Interviewer: The target is a monooxygenase from Corallincola: MTDVILEIHFHSRGPWHQQLEDACRGLAEEIAQAPGLKWKIWTENRDTRLAGGIYLFANEADAEDFLLAHRKRLEALGVTEFESHLYEVNEQLSLITRAPL

The starting nanobody, numbered sequentially, is: EVQLVESGGGLVQPGGSLRLSCAASGRISDSYIMAWFRQAPGQEREFVAGIALIFGTSLYADSVRGRFTNSRDNSKNTLYLQMNSLRAEDTAVYYCAALSYTFDRGGDPIFKATYWGQGTLVTVSS

The predicted pose of the binder on its target:
Amino acid sequence: MTDVILEIHFHSRGPWHQQLEDACRGLAEEIAQAPGLKWKIWTENRDTRLAGGIYLFANEADAEDFLLAHRKRLEALGVTEFESHLYEVNEQLSLITRAPL
Amino acid sequence: EVQLVESGGGLVQPGGSLRLSCAASGRISDSYIMAWFRQAPGQEREFVAGIALIFGTSLYADSVRGRFTNSRDNSKNTLYLQMNSLRAEDTAVYYCAALSYTFDRGGDPIFKATYWGQGTLVTVSS
């Protein structure tokens, strides 16, 4: 089975940095239990007002299931539009650049 | 350690307006939803309006959409409910609440009211 990357980004009015950590600790603990998730990198850019994450999943089906549930979570938290993209991982090239697969 | 105090209730004629306030003492985490509920005599407490503090937009019950507007003043740690075009059926005790939330496996939210105010009475009558 091929690892996949799920990329999600959305416009955000905040919070950022420490306030984001405090507000999202519970959500992060729930996300950590997602089936097939190997890791998530939480991303934020306060200057462009973008928030989101990069997720490594063990397979596409788990990533797609996560996206369906996470859309509901983001909508409940006030996010109405976001971009999402799924990518296969080129394992050989990624390992040359020391990707944590 | 968080206290919520509502004010602004009173007697008003049908078609009139009132603005309710909810002052919070203490720190309210951005992980909360601040919400208004109401309870008419003999009825269960029902949701009226809410603001998610993280990423935040407002939500409204269908019965008040277009007539009620909530807002927040972060500088005064205060939540407002502007009520316009009031009707007799809006008569109730209005409560401010802070809701914590988690999500079920399908991503649907599960809410729990962690803090409640004491309530403020709104009476809409001729």

Designer: All structures and binding changes here are computed predictions, and none is confirmed by measurement.

Interviewer: The first step mutates the binder's CDR2: alanine 52 to glycine, phenylalanine 55 to leucine and threonine 57 to isoleucine. What happens?

Designer: It is predicted to bind far worse. In the parent sequence, Ala52 rests against target Leu77, Phe55 nestles among target Phe10, Leu20, Leu77 and Val79, and Thr57 grazes target Gly78. The variant has no reliable placement, but shrinking two side chains may loosen this hydrophobic cluster.

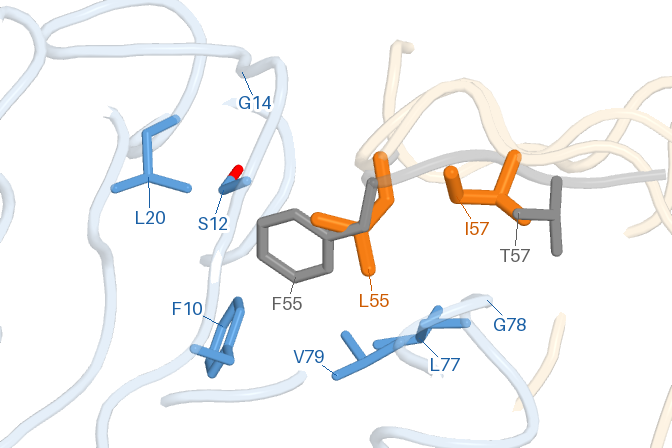
Phenylalanine 55 to leucine and threonine 57 to isoleucine near target Phe10, Leu77 and Gly78, with old side chains gray, new ones orange and target residues blue. Only one of the repeated predictions is pictured each time, with dashes for its possible hydrogen bonds; the description keeps to bonds found in a majority of the models.

Interviewer: What about alanine 52 to methionine, threonine 57 to serine and glycine 106 to phenylalanine?

Designer: That underperforms in silico, and its position is uncertain. Gly106, in CDR3, only brushes target Ala69 and Lys72. Added bulk there or beside target Leu77 may fit poorly.

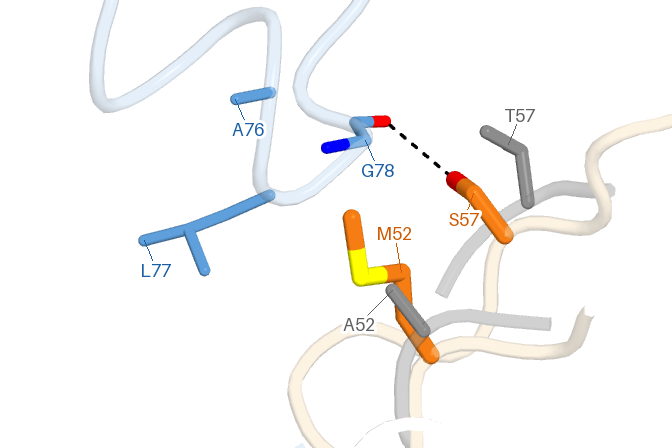
Threonine 57 to serine and alanine 52 to methionine near target Leu77 and Gly78.

Interviewer: And isoleucine 54 to phenylalanine, phenylalanine 103 to tyrosine and glycine 106 to glutamine?

Designer: The combination is predicted to be very damaging. Binder Ile54 normally meets target Pro15, Ala23, Cys24 and Leu77, while Phe103 lies against target Leu27, Arg73 and Leu77. Larger groups could crowd these sites, though no dependable complex emerges to show it.

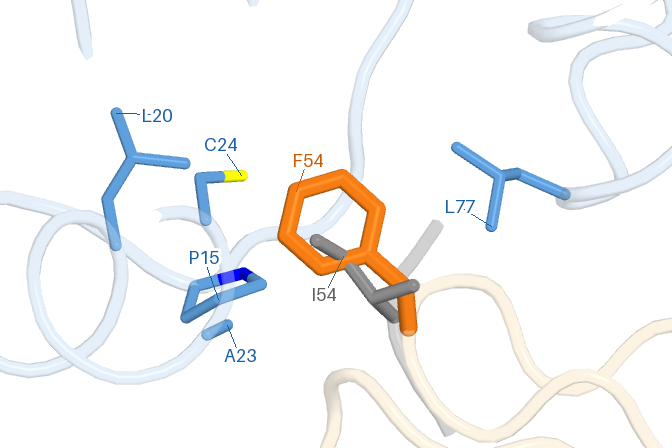
Isoleucine 54 to phenylalanine near target Pro15, Ala23, Cys24 and Leu77.

Interviewer: Next come phenylalanine 55 to proline, aspartate 108 to serine and proline 109 to aspartate.

Designer: They are predicted to bind much worse, with no settled pose. They remove the binder's ring at 55, Asp108's salt bridge to target Lys72 and Pro109's nonpolar contact with target Ala76. Any of these could matter.

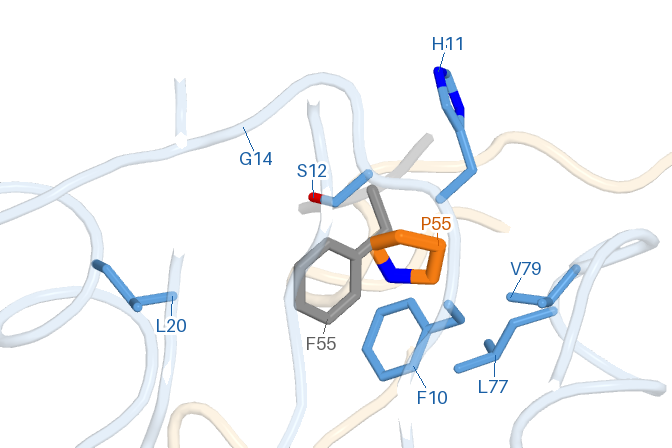
Phenylalanine 55 to proline near target Phe10, Leu20, Leu77 and Val79.

Interviewer: How about aspartate 30 to serine and serine 31 to threonine in CDR1, with aspartate 108 to glutamate?

Designer: These are predicted to be tolerated, with essentially no change. Glutamate preserves the salt bridge to target Lys72, and both new CDR1 residues merely skim target Ala23. Binder Phe55 and Gly56 gain backbone hydrogen bonds to target Arg13, without a net benefit.

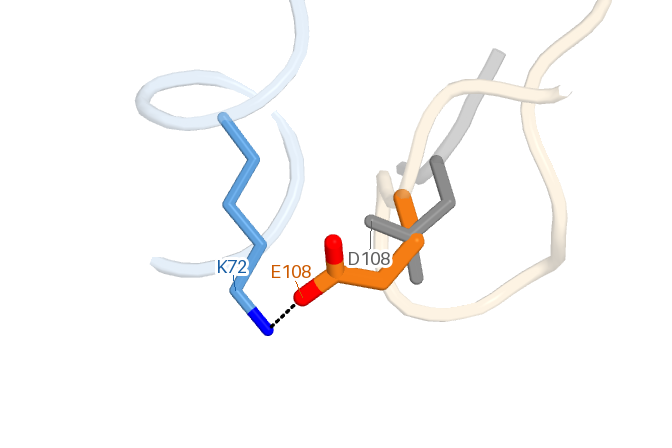
Aspartate 108 to glutamate beside target Lys72.

Interviewer: What does glycine 106 to asparagine do?

Designer: It outperforms in silico and joins the parent sequence. Like glycine, asparagine hardly reaches target Ala69 and Lys72, so its own contacts don't explain the gain. Elsewhere, binder Phe55 forms a backbone hydrogen bond with target Arg13, and binder Leu59 meets target Gly78. The effect may be indirect, through loop shape.

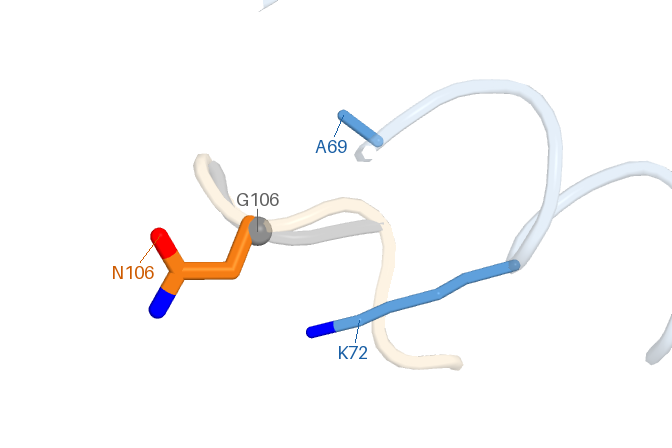
Glycine 106 to asparagine near target Ala69 and Lys72.

Interviewer: Now take phenylalanine 55 to leucine, tyrosine 101 to tryptophan and phenylalanine 103 to tryptophan.

Designer: That set is predicted to be severely damaging, and cannot be placed reliably. All three original rings touch target Leu77, and Phe103 now also makes a backbone hydrogen bond with target Glu30. Resizing them together may spoil their fit.

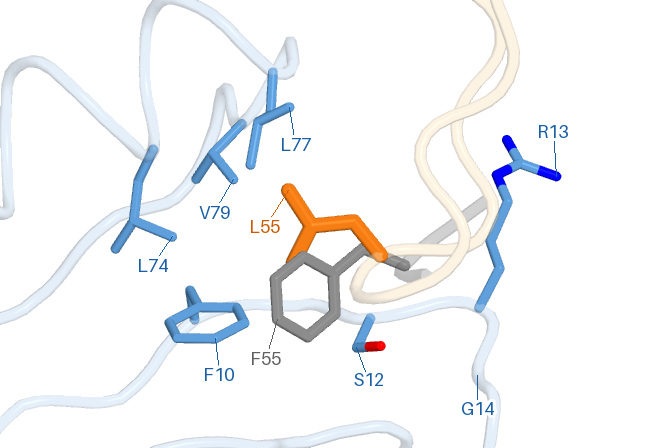
Phenylalanine 55 to leucine near target Phe10, Leu77 and Val79.

Interviewer: And aspartate 108 to asparagine?

Designer: It is predicted to bind worse. The salt bridge with target Lys72 dwindles to a glancing contact. Asparagine is similar in size but neutral, while charged glutamate was tolerated in combination, so the charge appears to matter.

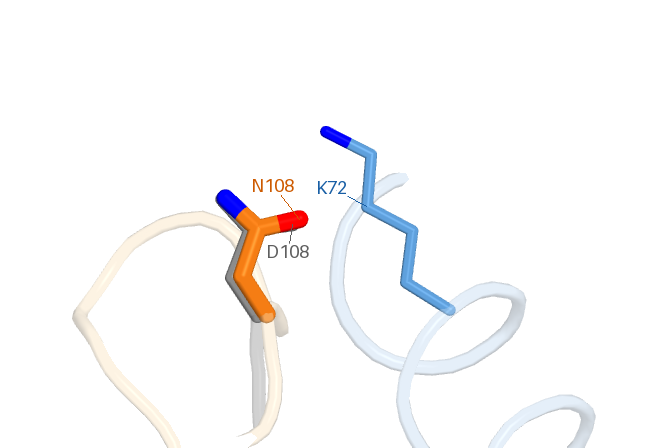
Aspartate 108 to asparagine beside target Lys72.

Interviewer: What follows from tyrosine 101 to isoleucine, phenylalanine 103 to leucine and glycine 107 to isoleucine?

Designer: The variant underperforms badly in silico, without a trustworthy pose. It loses two rings around target Leu77 and adds bulk where Gly107 skirts target Ala69, Lys72 and Arg73. Hydrophobicity alone seems insufficient.

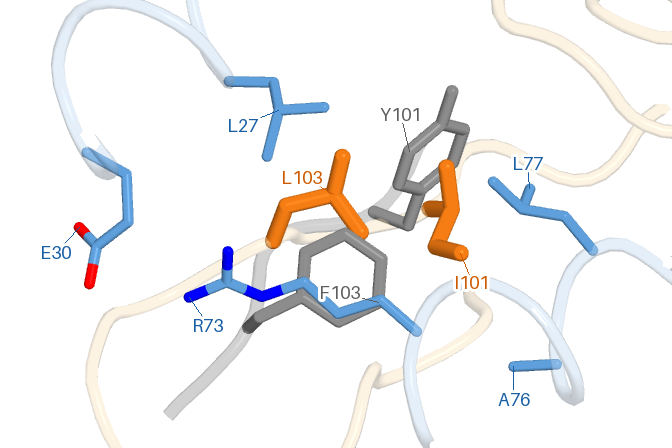
Phenylalanine 103 to leucine and tyrosine 101 to isoleucine near target Leu27, Arg73 and Leu77.

Interviewer: Consider phenylalanine 55 to tyrosine, asparagine 106 to histidine and proline 109 to leucine.

Designer: Together they are predicted to bind far worse. A hydroxyl may be unwelcome among target Phe10, Leu77 and Val79. With no clear pose, though, the mutations facing target Lys72 and Ala76 could equally be responsible.

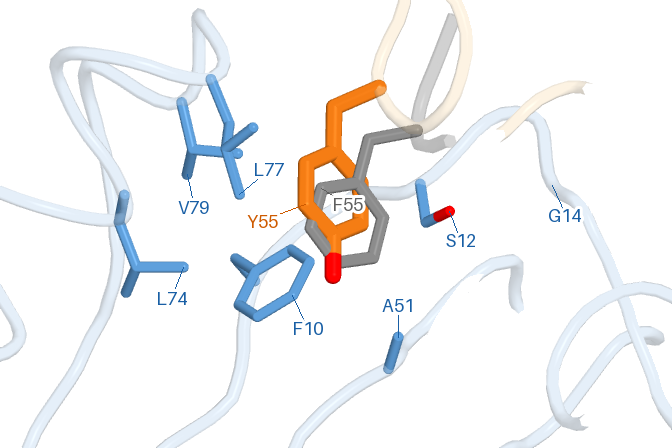
Phenylalanine 55 to tyrosine near target Phe10, Leu77 and Val79.

Interviewer: What of isoleucine 54 to valine, phenylalanine 55 to methionine and phenylalanine 103 to asparagine?

Designer: These are predicted to be highly damaging, and the docking is unresolved. Each original side chain touches target Leu77, so smaller, more flexible or polar replacements probably cover it less well.

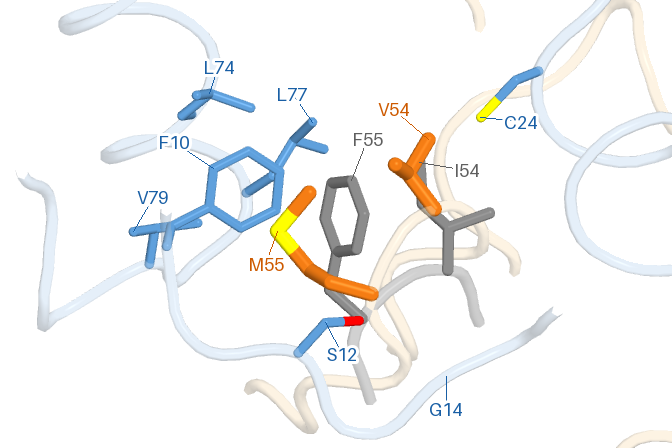
Phenylalanine 55 to methionine and isoleucine 54 to valine near target Phe10, Cys24 and Leu77.

Interviewer: Then aspartate 30 to asparagine, glycine 56 to serine and proline 109 to isoleucine?

Designer: This step is predicted to be strongly advantageous, and all three enter the parent sequence. Gly56 scarcely reached the target's Arg13–Gly14 loop, whereas Ser56 leans on Arg13 and hydrogen-bonds to Gly14's backbone. Position 30 shifts from target Ala23 to Pro15, and Ile109 keeps the contact with target Ala76.

Binder Thr102 gains a hydrogen bond to target Glu30. Phe55 picks up target Ser12 but loses Leu77 and its bond to Gly14, and Ile54 leaves target Pro15. No single mutation can take the credit.

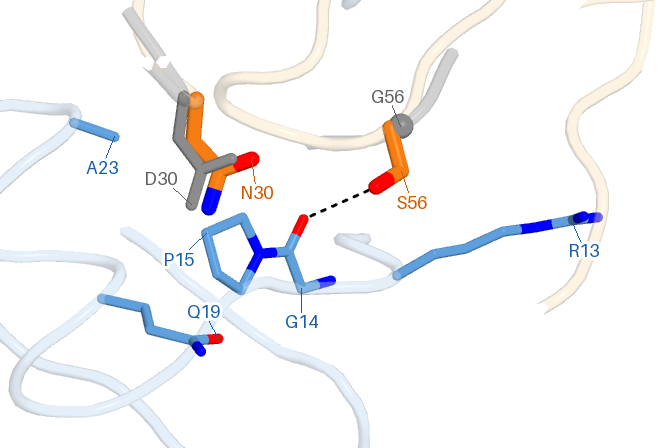
Glycine 56 to serine and aspartate 30 to asparagine near target Arg13, Gly14, Pro15 and Ala23.

Interviewer: How does serine 56 to arginine fare?

Designer: It is predicted to bind much worse. Serine's contacts with target Arg13 and Gly14 vanish, arginine finds no stable replacement, and binder Phe55 loses target Cys24. A long, positive side chain probably sits poorly beside Arg13.

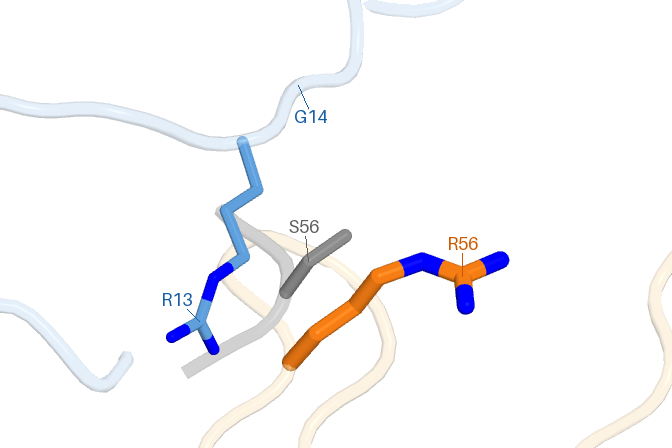
Serine 56 to arginine near target Arg13 and Gly14.

Interviewer: And phenylalanine 55 to proline by itself?

Designer: It underperforms heavily in silico, with no convincing pose. Phe55 contacts target Phe10, Ser12, Cys24 and Val79, and its backbone bonds to that of Arg13. Proline lacks both the aromatic ring and a backbone NH, so it may disrupt packing and hydrogen bonding alike.

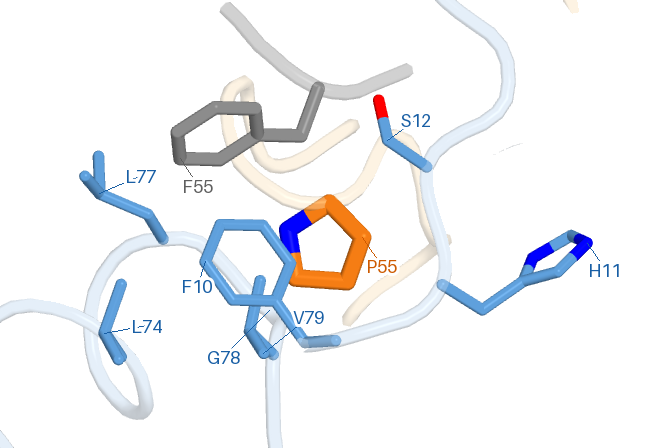
Phenylalanine 55 to proline, laid onto the parent sequence's pose, near target Phe10, Ser12 and Val79.

Interviewer: What about serine 56 to glutamate?

Designer: It is predicted to be damaging. Despite its opposite charge, glutamate only grazes target Arg13, and the bond to Gly14 disappears. Binder Phe55 also loses target Ser12 and its bond to Arg13. Since both charges do worse, small size and short hydrogen-bonding reach likely matter here.

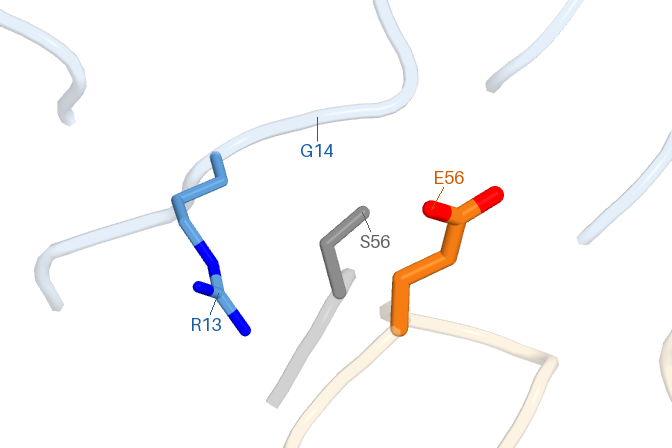
Serine 56 to glutamate near target Arg13 and Gly14.

Interviewer: Suppose we take threonine 102 to histidine, phenylalanine 103 to tryptophan and arginine 105 to tryptophan.

Designer: The result is predicted to bind worse. Histidine drops threonine's bond to target Glu30. Trp103 retains target Leu27, Glu30 and Arg73 but misses Leu77. Arg105 brushed target Ala69, while Trp105 holds no lasting contact, and binder Asp108 loses its salt bridge. The larger rings may displace CDR3.

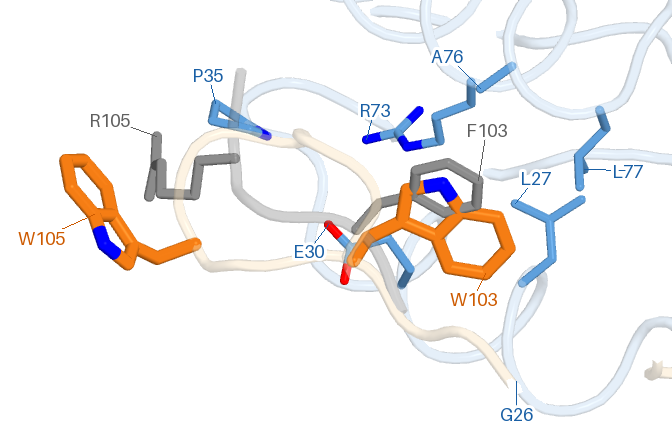
Phenylalanine 103 to tryptophan and arginine 105 to tryptophan, with target Leu27, Glu30, Arg73 and Leu77.

Interviewer: And isoleucine 109 to leucine?

Designer: Leucine underperforms in silico. Isoleucine sits snugly against target Ala76, which leucine hardly touches. They are isomers, so shape probably decides it, with branching near the backbone suiting this spot.

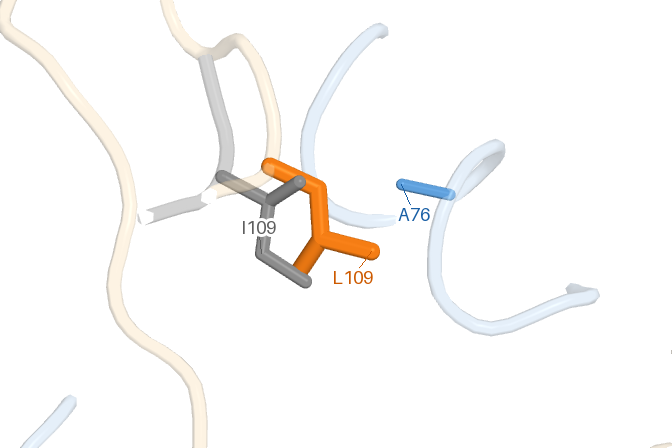
Isoleucine 109 to leucine beside target Ala76.

Interviewer: What happens with phenylalanine 103 to asparagine alone?

Designer: It is predicted to bind worse. Asparagine touches and hydrogen-bonds to target Arg73 but gives up Leu27, Glu30 and Leu77. Binder Ile54 loses target Leu77 too, and Thr102 loses its bond to Glu30. New contacts from binder Thr57, Asn106 and Ile109 apparently cannot replace the ring's broad coverage.

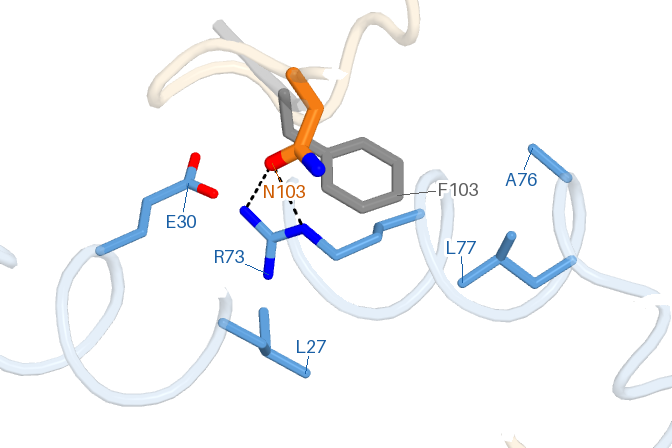
Phenylalanine 103 to asparagine near target Leu27, Glu30, Arg73 and Leu77.

Interviewer: How about serine 31 to threonine, isoleucine 54 to leucine and phenylalanine 55 to tyrosine?

Designer: They are predicted to be very damaging. Thr31 has a weaker contact with target Ala23 than serine, while Leu54 keeps isoleucine's partners and adds target Pro15. Tyr55 retains target Phe10 and Val79 and reaches Leu77, but loses Ser12, Cys24 and the bond to Arg13. Binder Asn30 and Ser56 lose their contacts too, suggesting that the grip on the target loop slips.

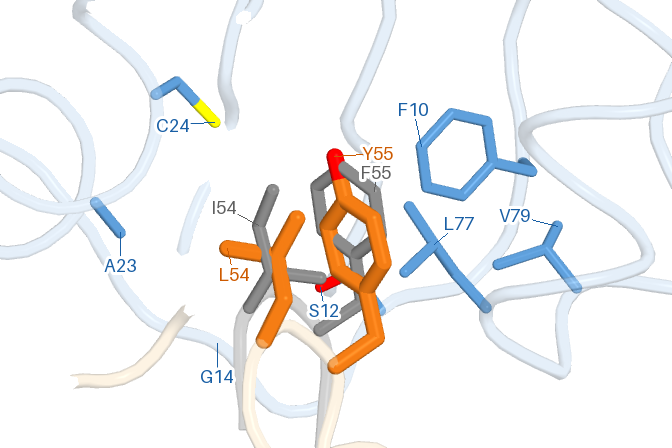
Phenylalanine 55 to tyrosine and isoleucine 54 to leucine near target Phe10, Ser12, Cys24 and Leu77.

Interviewer: Which design is best overall?

Designer: The one carrying aspartate 30 to asparagine, glycine 56 to serine, glycine 106 to asparagine and proline 109 to isoleucine. It is predicted to bind far better than the start, with moderate confidence in its interface.

Its sequence is: EVQLVESGGGLVQPGGSLRLSCAASGRISNSYIMAWFRQAPGQEREFVAGIALIFSTSLYADSVRGRFTNSRDNSKNTLYLQMNSLRAEDTAVYYCAALSYTFDRNGDIIFKATYWGQGTLVTVSS

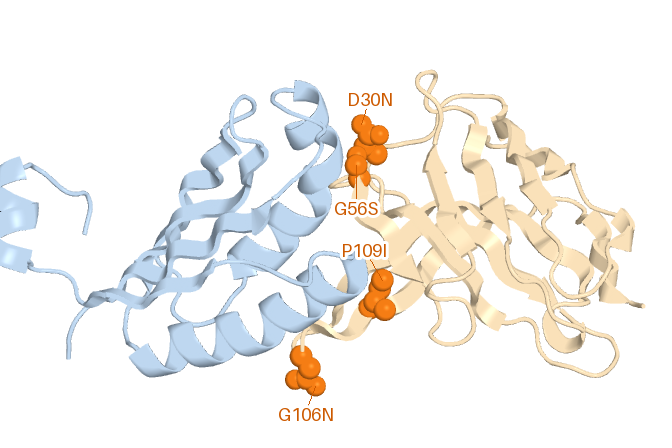
The final complex, with the target pale blue, the binder pale orange and side chains that differ from the start as orange spheres.

Interviewer: What does this target want from a binder?

Designer: The predictions favor a closely fitted hydrophobic core: binder Ala52, Ile54, Tyr101 and Phe103 around target Leu77, with Phe55 against target Phe10 and Val79. Single mutations support both phenylalanines, while evidence for the others comes only from combinations.

Around that core, they favor a small hydrogen-bonding serine at 56 for the target's Arg13–Gly14 loop, Thr102 facing target Glu30, asparagine at 106, a negative charge at 108 for target Lys72, and isoleucine at 109 against target Ala76. They argue against proline at 55, long charged side chains at 56, a small polar residue at 103, neutralizing 108, and reshaping several core side chains at once.